# Editing a nanobody against a RelE/ParE family toxin

The target is a type II toxin-antitoxin system RelE/ParE family toxin from Bacteroidota.

Target sequence: MKREIRLSKRAMQKLDSLLVYLEEEWSTKVKYEFVQKLDKSLKQIQKLPDSFPESEKIRGLRKCVVTKQTTVFYRYSEATIDVVTIFDNRKNPKSLKKETKE

Starting nanobody, numbered sequentially along the chain: QVQLVETGGGLVQAGGSLRLSCAASGNILDFDLMGWYRQAPGKQRELVAAITAAGWVVYADSVQGRFTISRDNAKNAVYLQMNSLTPEDTAVYFCNARLREGRRGRGPIHYWGQGTQVTVSS

Computed backbone of the complex, before any changes:
């Protein structure tokens, strides 16, 4: 019984922007490696959604560190893993303050 | 050149179900995002559901819980199961595919189907 991985519209937009950034500013290989790491992390969340720490700022929201630069914020139900947003500091170093505000 | 062909539209009573299919003439694995948009008369085209190559999904709030998107790589197809339909779901539904690798500096390439009419009567 496998929960469906759902991305919010915000999370999808952030993922799309990050993938474009990685390919254009780094390489296709860097983009591909990130997608593999993200996929692995999301599968770990599917298996054990309670195993990742809760966010201190928002009840019911958990976080999973995918890379040094990328964290997935999610919550879950019986049927779904709901990715609320994806934070990555490589795309815009100045945006770190904005994205940590939640 | 990729062609997307939608099937499965039609007339259905409120509360009913329809299943839309989108067959791709190209290799469906070349796309990093596939999905369905809809457009009612006088309104802008809106996202209904999308699915990534890895199988991660996104839904519009208005359809979440009622619609399910899936893809079948072996059949080069993407499906939208639509349950609990209401007259507000009446629209032309378009299949969309985004090329896995966009052109550098130009953004991703999108392909669109011709659309299939879904009409939900009260």
């Amino acid at each position: 019984m496998k929960r469906e991985i759902r991305l919010s519209k915000r999370a999808m937009q952030k993922l799309d922007s990050l993938l474009v950034y990685l390919e254009e500013e780094w390489s296709t290989k860097v983009k591909y490696e990130f997608v593999q790491k993200l996929d692995k992390s999301l599968k770990q969340i599917q298996k054990l959604p309670d195993s990742f720490p809760e966010s201190e700022k928002i009840r019911g929201l958990r976080k999973c560190v995918v890379t040094k630069q990328t964290t997935v914020f999610y919550r879950y139900s019986e049927a779904t893993i709901d990715v609320v947003t994806i934070f990555d500091n490589r795309k815009n170093p100045k945006s770190l303050k904005k994205e940590t505000k939640e | 050149q990729v062609q997307l062909v939608e099937t499965g539209g039609g007339l259905v009573q409120a509360g009913g179900s329809l299943r839309l299919s989108c067959a791709a003439s190209g290799n469906i694995l070349d796309f990093d995002l596939m999905g369905w948009y809809r457009q009612a008369p006088g309104k802008q085209r809106e996202l209904v559901a999308a699915i990534t190559a890895a199988g991660w999904v996104v839904y519009a709030d208005s359809v979440q819980g009622r619609f399910t998107i899936s893809r079948d790589n072996a059949k080069n197809a993407v499906y939208l199961q639509m349950n609990s339909l209401t007259p507000e779901d009446t629209a032309v539904y378009f299949c969309n595919a985004r090329l896995r690798e966009g052109r550098r500096g130009r953004g991703p390439i999108h392909y669109w189907g011709q659309g299939t009419q879904v009409t939900v009567s009260s």

All structures and binding outcomes here come from computational prediction, and none has been measured.

## CDR3 and CDR1 along the target's helices

The first variant makes the CDR3 edits R100M/R104H. In the starting design, R100 only grazes target K31, while R104 lies against target E24 and hydrogen-bonds to the backbone of E23 and E24. The pair is predicted to boost binding greatly, and the variant becomes the reference. M100 packs against target L19 and makes a backbone hydrogen bond with K31, while H104 has no steady contact. Elsewhere, binder F31 reaches target V35 and binder W56 hydrogen-bonds to D39. Covering more hydrophobic surface may explain the gain, though neither edit is tested alone.

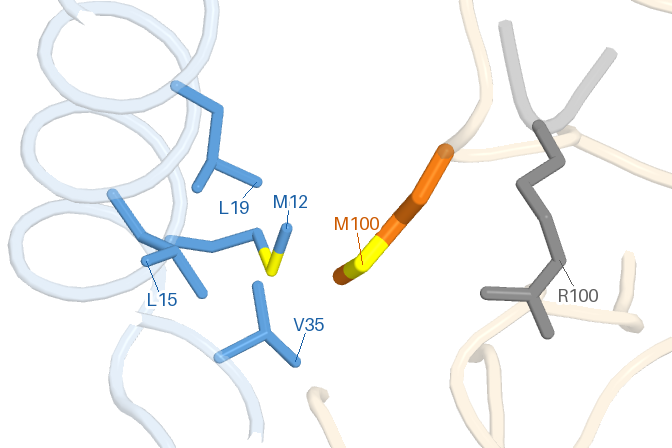
R100M near target M12, L15, L19 and V35, with the old side chain in gray, the new one in orange and target residues in blue. Throughout, dashed lines are the polar contacts of just the one model drawn; the text counts only contacts that most of the models share.

Next comes F31L/A54K/E101L/H104W. F31 in CDR1 rests on target Y32, V35 and D39, and A54 in CDR2 brushes D39 and K43. E101 skims target T28 and K31, and H104 is unengaged. Predicted affinity rises, so these edits carry forward. K54 forms a salt bridge with target D39, L101 packs on D16, W104 lies on E24, and L31 keeps Y32 and V35. A plausible reading is that this acidic face welcomes both an added positive charge and the removal of a glutamate, which sat near target E23 in the starting design.

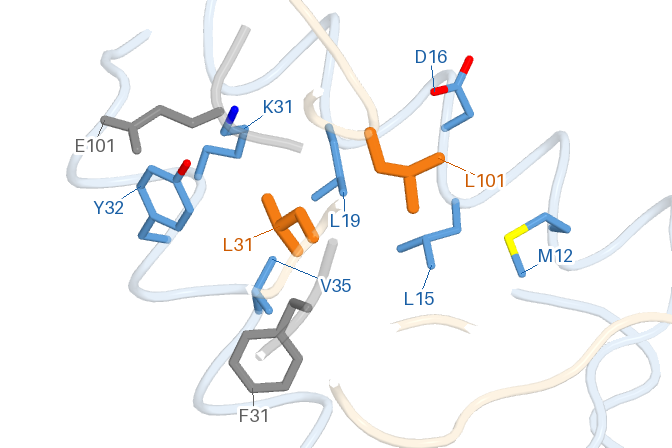
F31L and E101L among target M12, L15, D16, L19, K31, Y32 and V35.

L31F/M100R/W104R restores three starting residues. In the reference, L31 touches target Y32 and V35, M100 now only grazes K31, and W104 sits on E24. This variant is predicted to bind more tightly and takes over as the reference. F31 and R100 have no steady contacts, but R104 packs on target E24, makes a backbone hydrogen bond with it and forms a salt bridge with E25. Binder K54 adds a hydrogen bond to Q36. Arginine probably suits these glutamates better than tryptophan does, and the early methionine is dispensable in this setting.

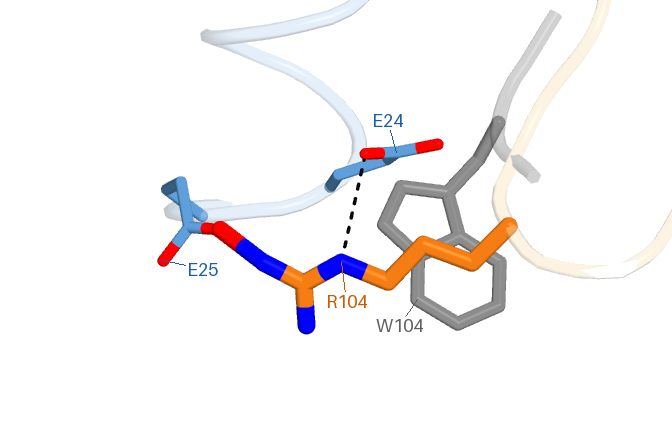
W104R beside target E24 and E25, with the old binder laid onto the new pose.

R98Y/G102S changes two more CDR3 residues. R98 makes a salt bridge with target D16, and G102 lies just within reach of V20 and E24. The calculation disfavors the pair, so the reference stays. Y98 packs on D16 without pairing with its charge, and S102 makes only glancing contacts. The pose shifts, and binder K54 loses target V35 and Q36. The missing salt bridge is a likely contributor.

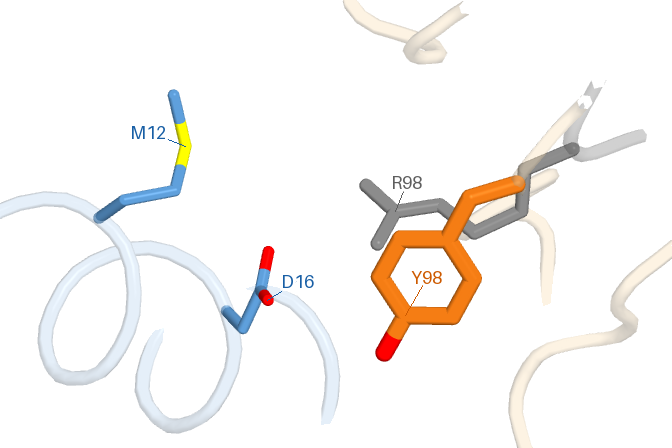
R98Y next to target M12 and D16.

## CDR2 at the target's strand and hydrophobic patch

V58S/Y59I/R98G/L101I spans two loops. In CDR2, V58 touches target K9, while Y59 packs on E4 and R6 and hydrogen-bonds to E4. In CDR3, R98 pairs with target D16, and L101 now covers D16, L19 and V20. Predicted affinity falls steeply. In a shifted pose, S58 hydrogen-bonds to the backbone of target L7, but I59 and I101 hardly reach the target and G98 has no steady contact. The new bond apparently cannot offset losses in both loops.

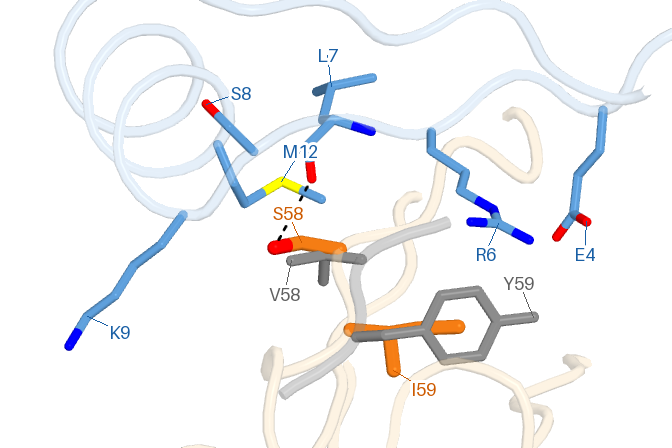
V58S and Y59I along target E4, R6, L7, S8, K9 and M12.

K54N/V57L/Y59W stays within CDR2. K54 engages target V35, Q36 and D39. V57 packs on E4 and R6, and its backbone hydrogen-bonds to that of I5 and L7, like a neighboring strand in a sheet. Y59 also holds E4 and R6. The variant is expected to be a much weaker binder. L57 preserves the backbone pairing, but N54 only skims V35 and D39, and W59 keeps just R6. Losing the lysine's charge and the tyrosine's hydroxyl could account for the drop.

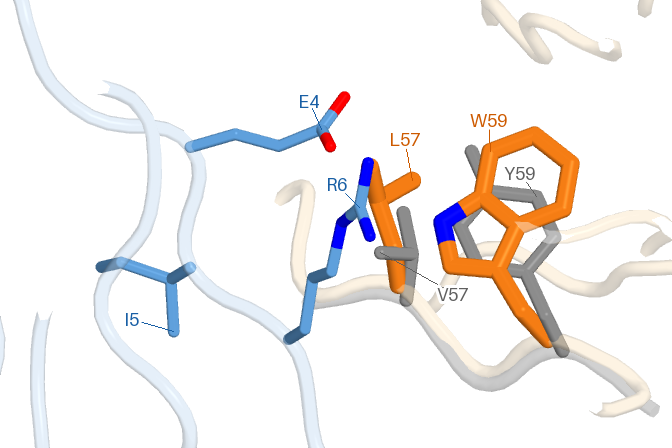
V57L and Y59W against target E4, I5 and R6.

K54H/W56M/R103H/R104Y alters both ends of the interface. W56 nestles among target I5, L7, L15, L38, D39 and L42, with K54 nearby on D39. R103 and R104 both lie on target E24, and R104 also pairs with E25. The edits are predicted to diminish binding severely. The model cannot place this binder with confidence, so there are no new contacts to interpret. Removing a large aromatic group along with three positive charges offers several possible causes.

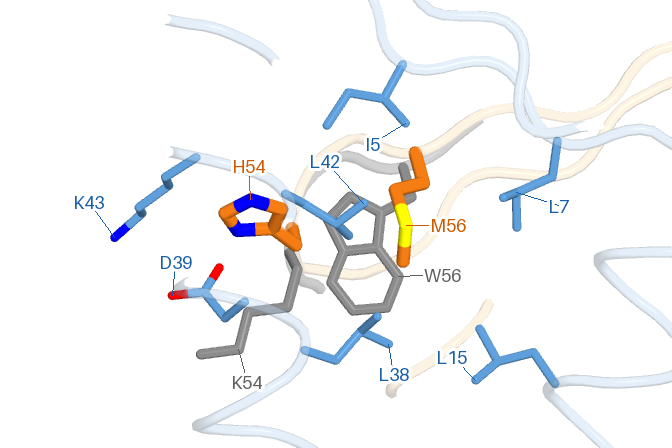
W56M and K54H with target I5, L7, L15, L38, D39, L42 and K43.

Y59L/L101M replaces the tyrosine on target E4 and R6 and the leucine on D16, L19 and V20. The calculation strongly disfavors it. L59 retains R6 but has no group that can hydrogen-bond to E4, and M101 keeps D16 and V20 but misses L19. Both positions remain hydrophobic, which suggests that shape and the tyrosine's polar tip matter too.

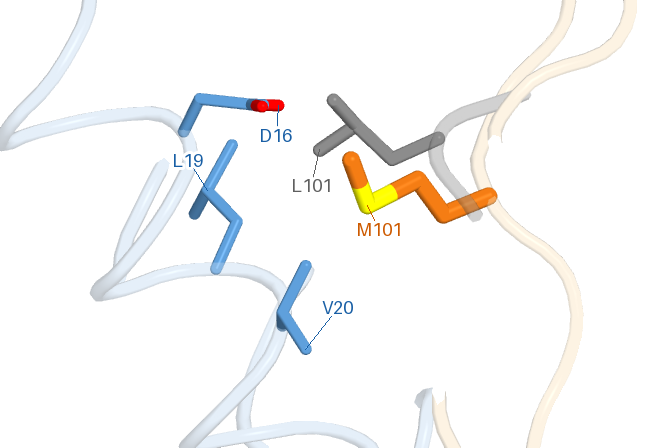
L101M facing target D16, L19 and V20.

W56F/G102M puts a smaller ring in the largely hydrophobic patch around target I5, L7, L15, L38 and L42, and adds a side chain where glycine skims V20 and E24. It is predicted to bind far more weakly, and again no reliable pose emerges. Both variants lacking W56 share this result, suggesting that the full tryptophan ring anchors the binder, although each carries other edits.

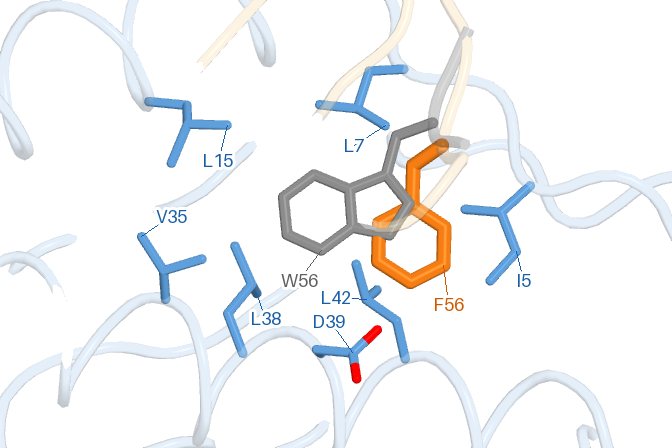
W56F amid target I5, L7, L15, V35, L38, D39 and L42.

## Around target D16 and E4

R98M/G102L replaces the arginine paired with target D16 and the glycine near V20 and E24. Predicted affinity falls. M98 has no steady contact, though binder R100 takes over the salt bridge. L102 packs on target L19 and V20, while binder L101 loses both, along with D16. The new leucine seems to displace its neighbor instead of adding to it.

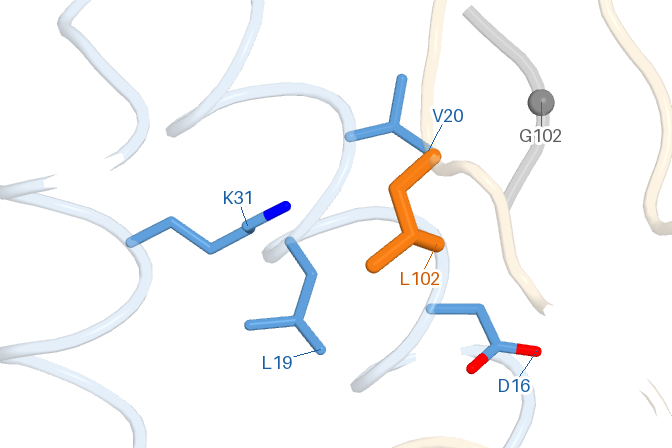
G102L near target D16, L19, V20 and K31.

Y59R/R98S swaps out the tyrosine on target E4 and R6 and the arginine on D16. This is expected to be a weaker binder. R59 gains a salt bridge with E4 and a backbone hydrogen bond with R6, but S98 is unengaged. The pose shifts, and binder W56, V57 and V58 each lose some packing. The new charge pair may not repay the lost one and the looser CDR2 fit.

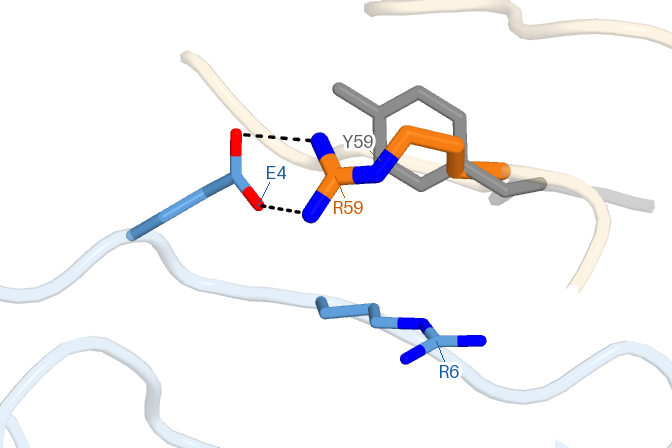
Y59R beside target E4 and R6.

In V57Q/Y59H/L101K, the outgoing valine and tyrosine both touch target E4 and R6, and the leucine covers D16, L19 and V20. The combination is predicted to diminish binding. Q57 keeps the backbone pairing, but Q57 and H59 both pack only on R6, and K101 merely grazes V20 and E23. Positive charge evidently does not help everywhere on this face, and position 101 probably needs a nonpolar side chain.

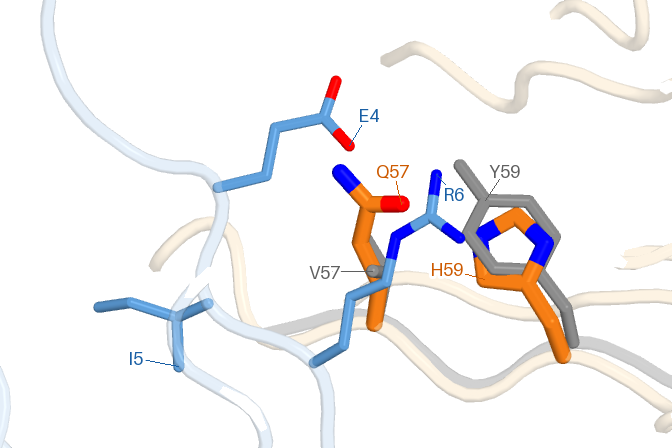
V57Q and Y59H alongside target E4, I5 and R6.

V57I/V58I/R98Y enlarges the valine on target E4 and R6 and the valine on K9, and replaces the partner of D16. The variant is disfavored by the calculation. I57 remains paired with the strand and I58 adds target M12, but Y98 scarcely reaches D16, which binder R100 picks up. As the pose shifts, binder K54 and Y59 lose their hydrogen bonds to Q36 and E4. Those changes may outweigh the extra packing.

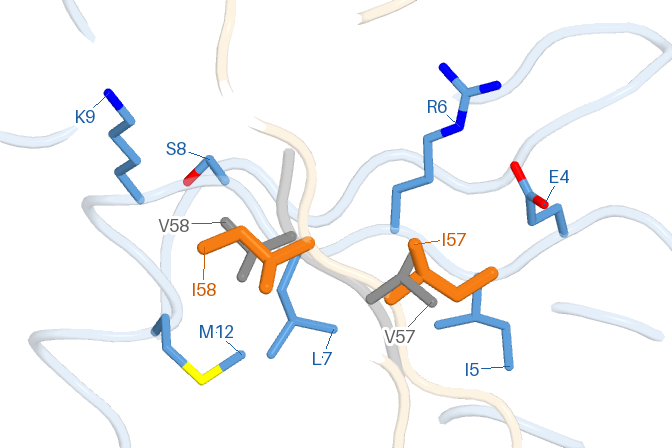
V57I and V58I along target E4, I5, R6, L7, S8, K9 and M12.

V57Q/Y59K/R104K again edits the residues on target E4 and R6, plus the arginine on E24 and E25. It is predicted to bind more weakly. Q57 holds the backbone pairing and K59 forms a salt bridge with E4, but K104 only packs on E24, with no hydrogen bond and no link to E25. Lysine may be a poor substitute for arginine's broad charged tip here, and a charge at 59 again comes with no overall gain.

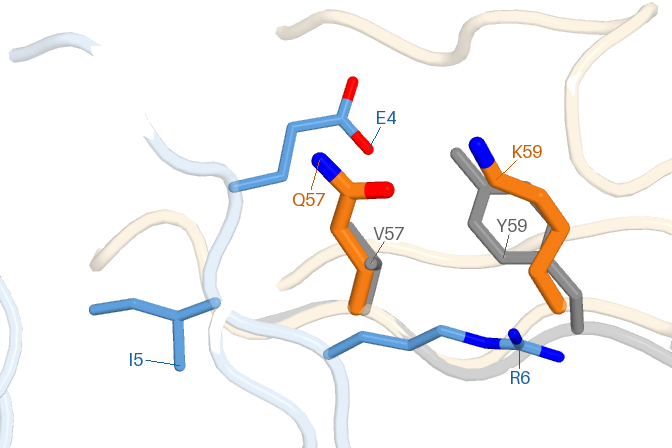
V57Q and Y59K next to target E4, I5 and R6.

## Charges near target D39 and D16

D30R/K54A/L99R/P108A changes three residues with no steady target contact, together with the lysine on target V35, Q36 and D39. Predicted affinity falls sharply. R30, R99 and A108 remain unengaged, and A54 just brushes D39. Binder L101 loses its packing, even as R100 and R106 gain salt bridges with target D16 and E24. The loss of K54 is a likely cause, but the other edits may also reshape CDR3.

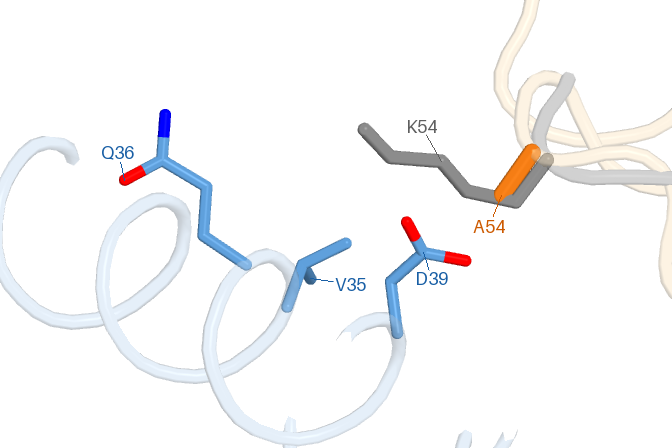
K54A opposite target V35, Q36 and D39.

R98K/G102K puts lysines in place of the arginine on target D16 and the glycine near V20 and E24. The result is expected to be a weaker binder. K98 preserves the salt bridge and K102 only grazes target E23, yet binder L101 comes away from D16, L19 and V20. As with G102L, a large side chain at 102 may disturb the loop that positions L101.

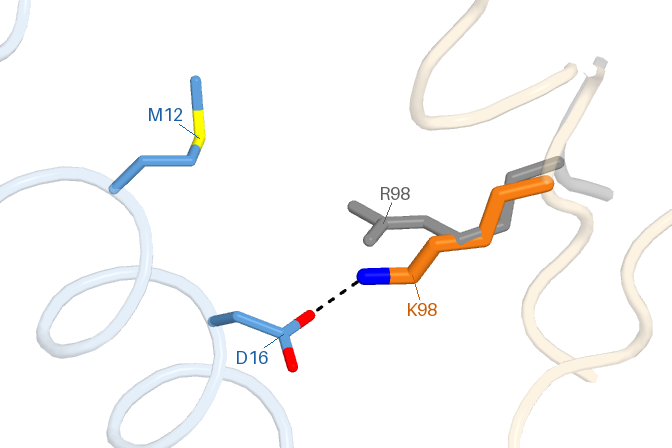
R98K close to target M12 and D16.

## What the target wants from a binder

The best design overall is the reference produced by L31F/M100R/W104R: QVQLVETGGGLVQAGGSLRLSCAASGNILDFDLMGWYRQAPGKQRELVAAITAKGWVVYADSVQGRFTISRDNAKNAVYLQMNSLTPEDTAVYFCNARLRLGRRGRGPIHYWGQGTQVTVSS

It differs from the start only by A54K/E101L. Together, these edits are predicted to boost binding greatly, and the interface is modelled with confidence.

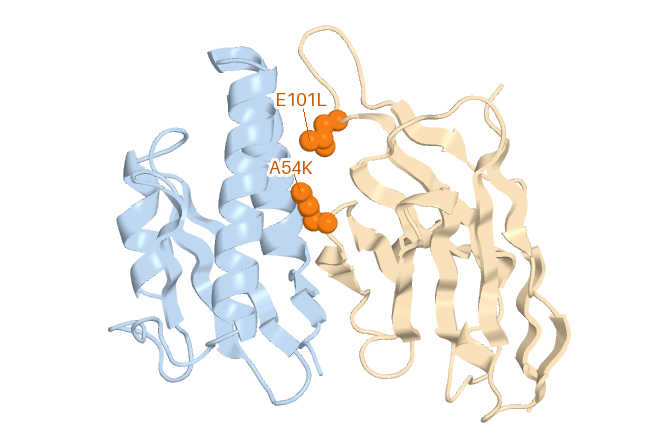
The whole final complex, with the target in pale blue, the binder in pale orange and side chains that differ from the start as orange spheres.

Every variant combines edits, so preferences at single positions are inferences. In CDR2, the predictions favor tryptophan at 56 for the target's hydrophobic patch and lysine at 54 for Q36 and D39. They also favor tyrosine at 59, which both packs on the target's strand and hydrogen-bonds to E4. Backbone pairing at 57 survives every replacement tried, though no variant replacing this valine comes out ahead.

In CDR3, the predictions favor arginine at 98 for target D16, leucine at 101 for L19 and V20, glycine at 102, and arginine at 104 for E24 and E25. They argue against shrinking W56, removing the charge at 54, putting a charge at 59 or 101, or crowding L101 with a bulky neighbor at 102.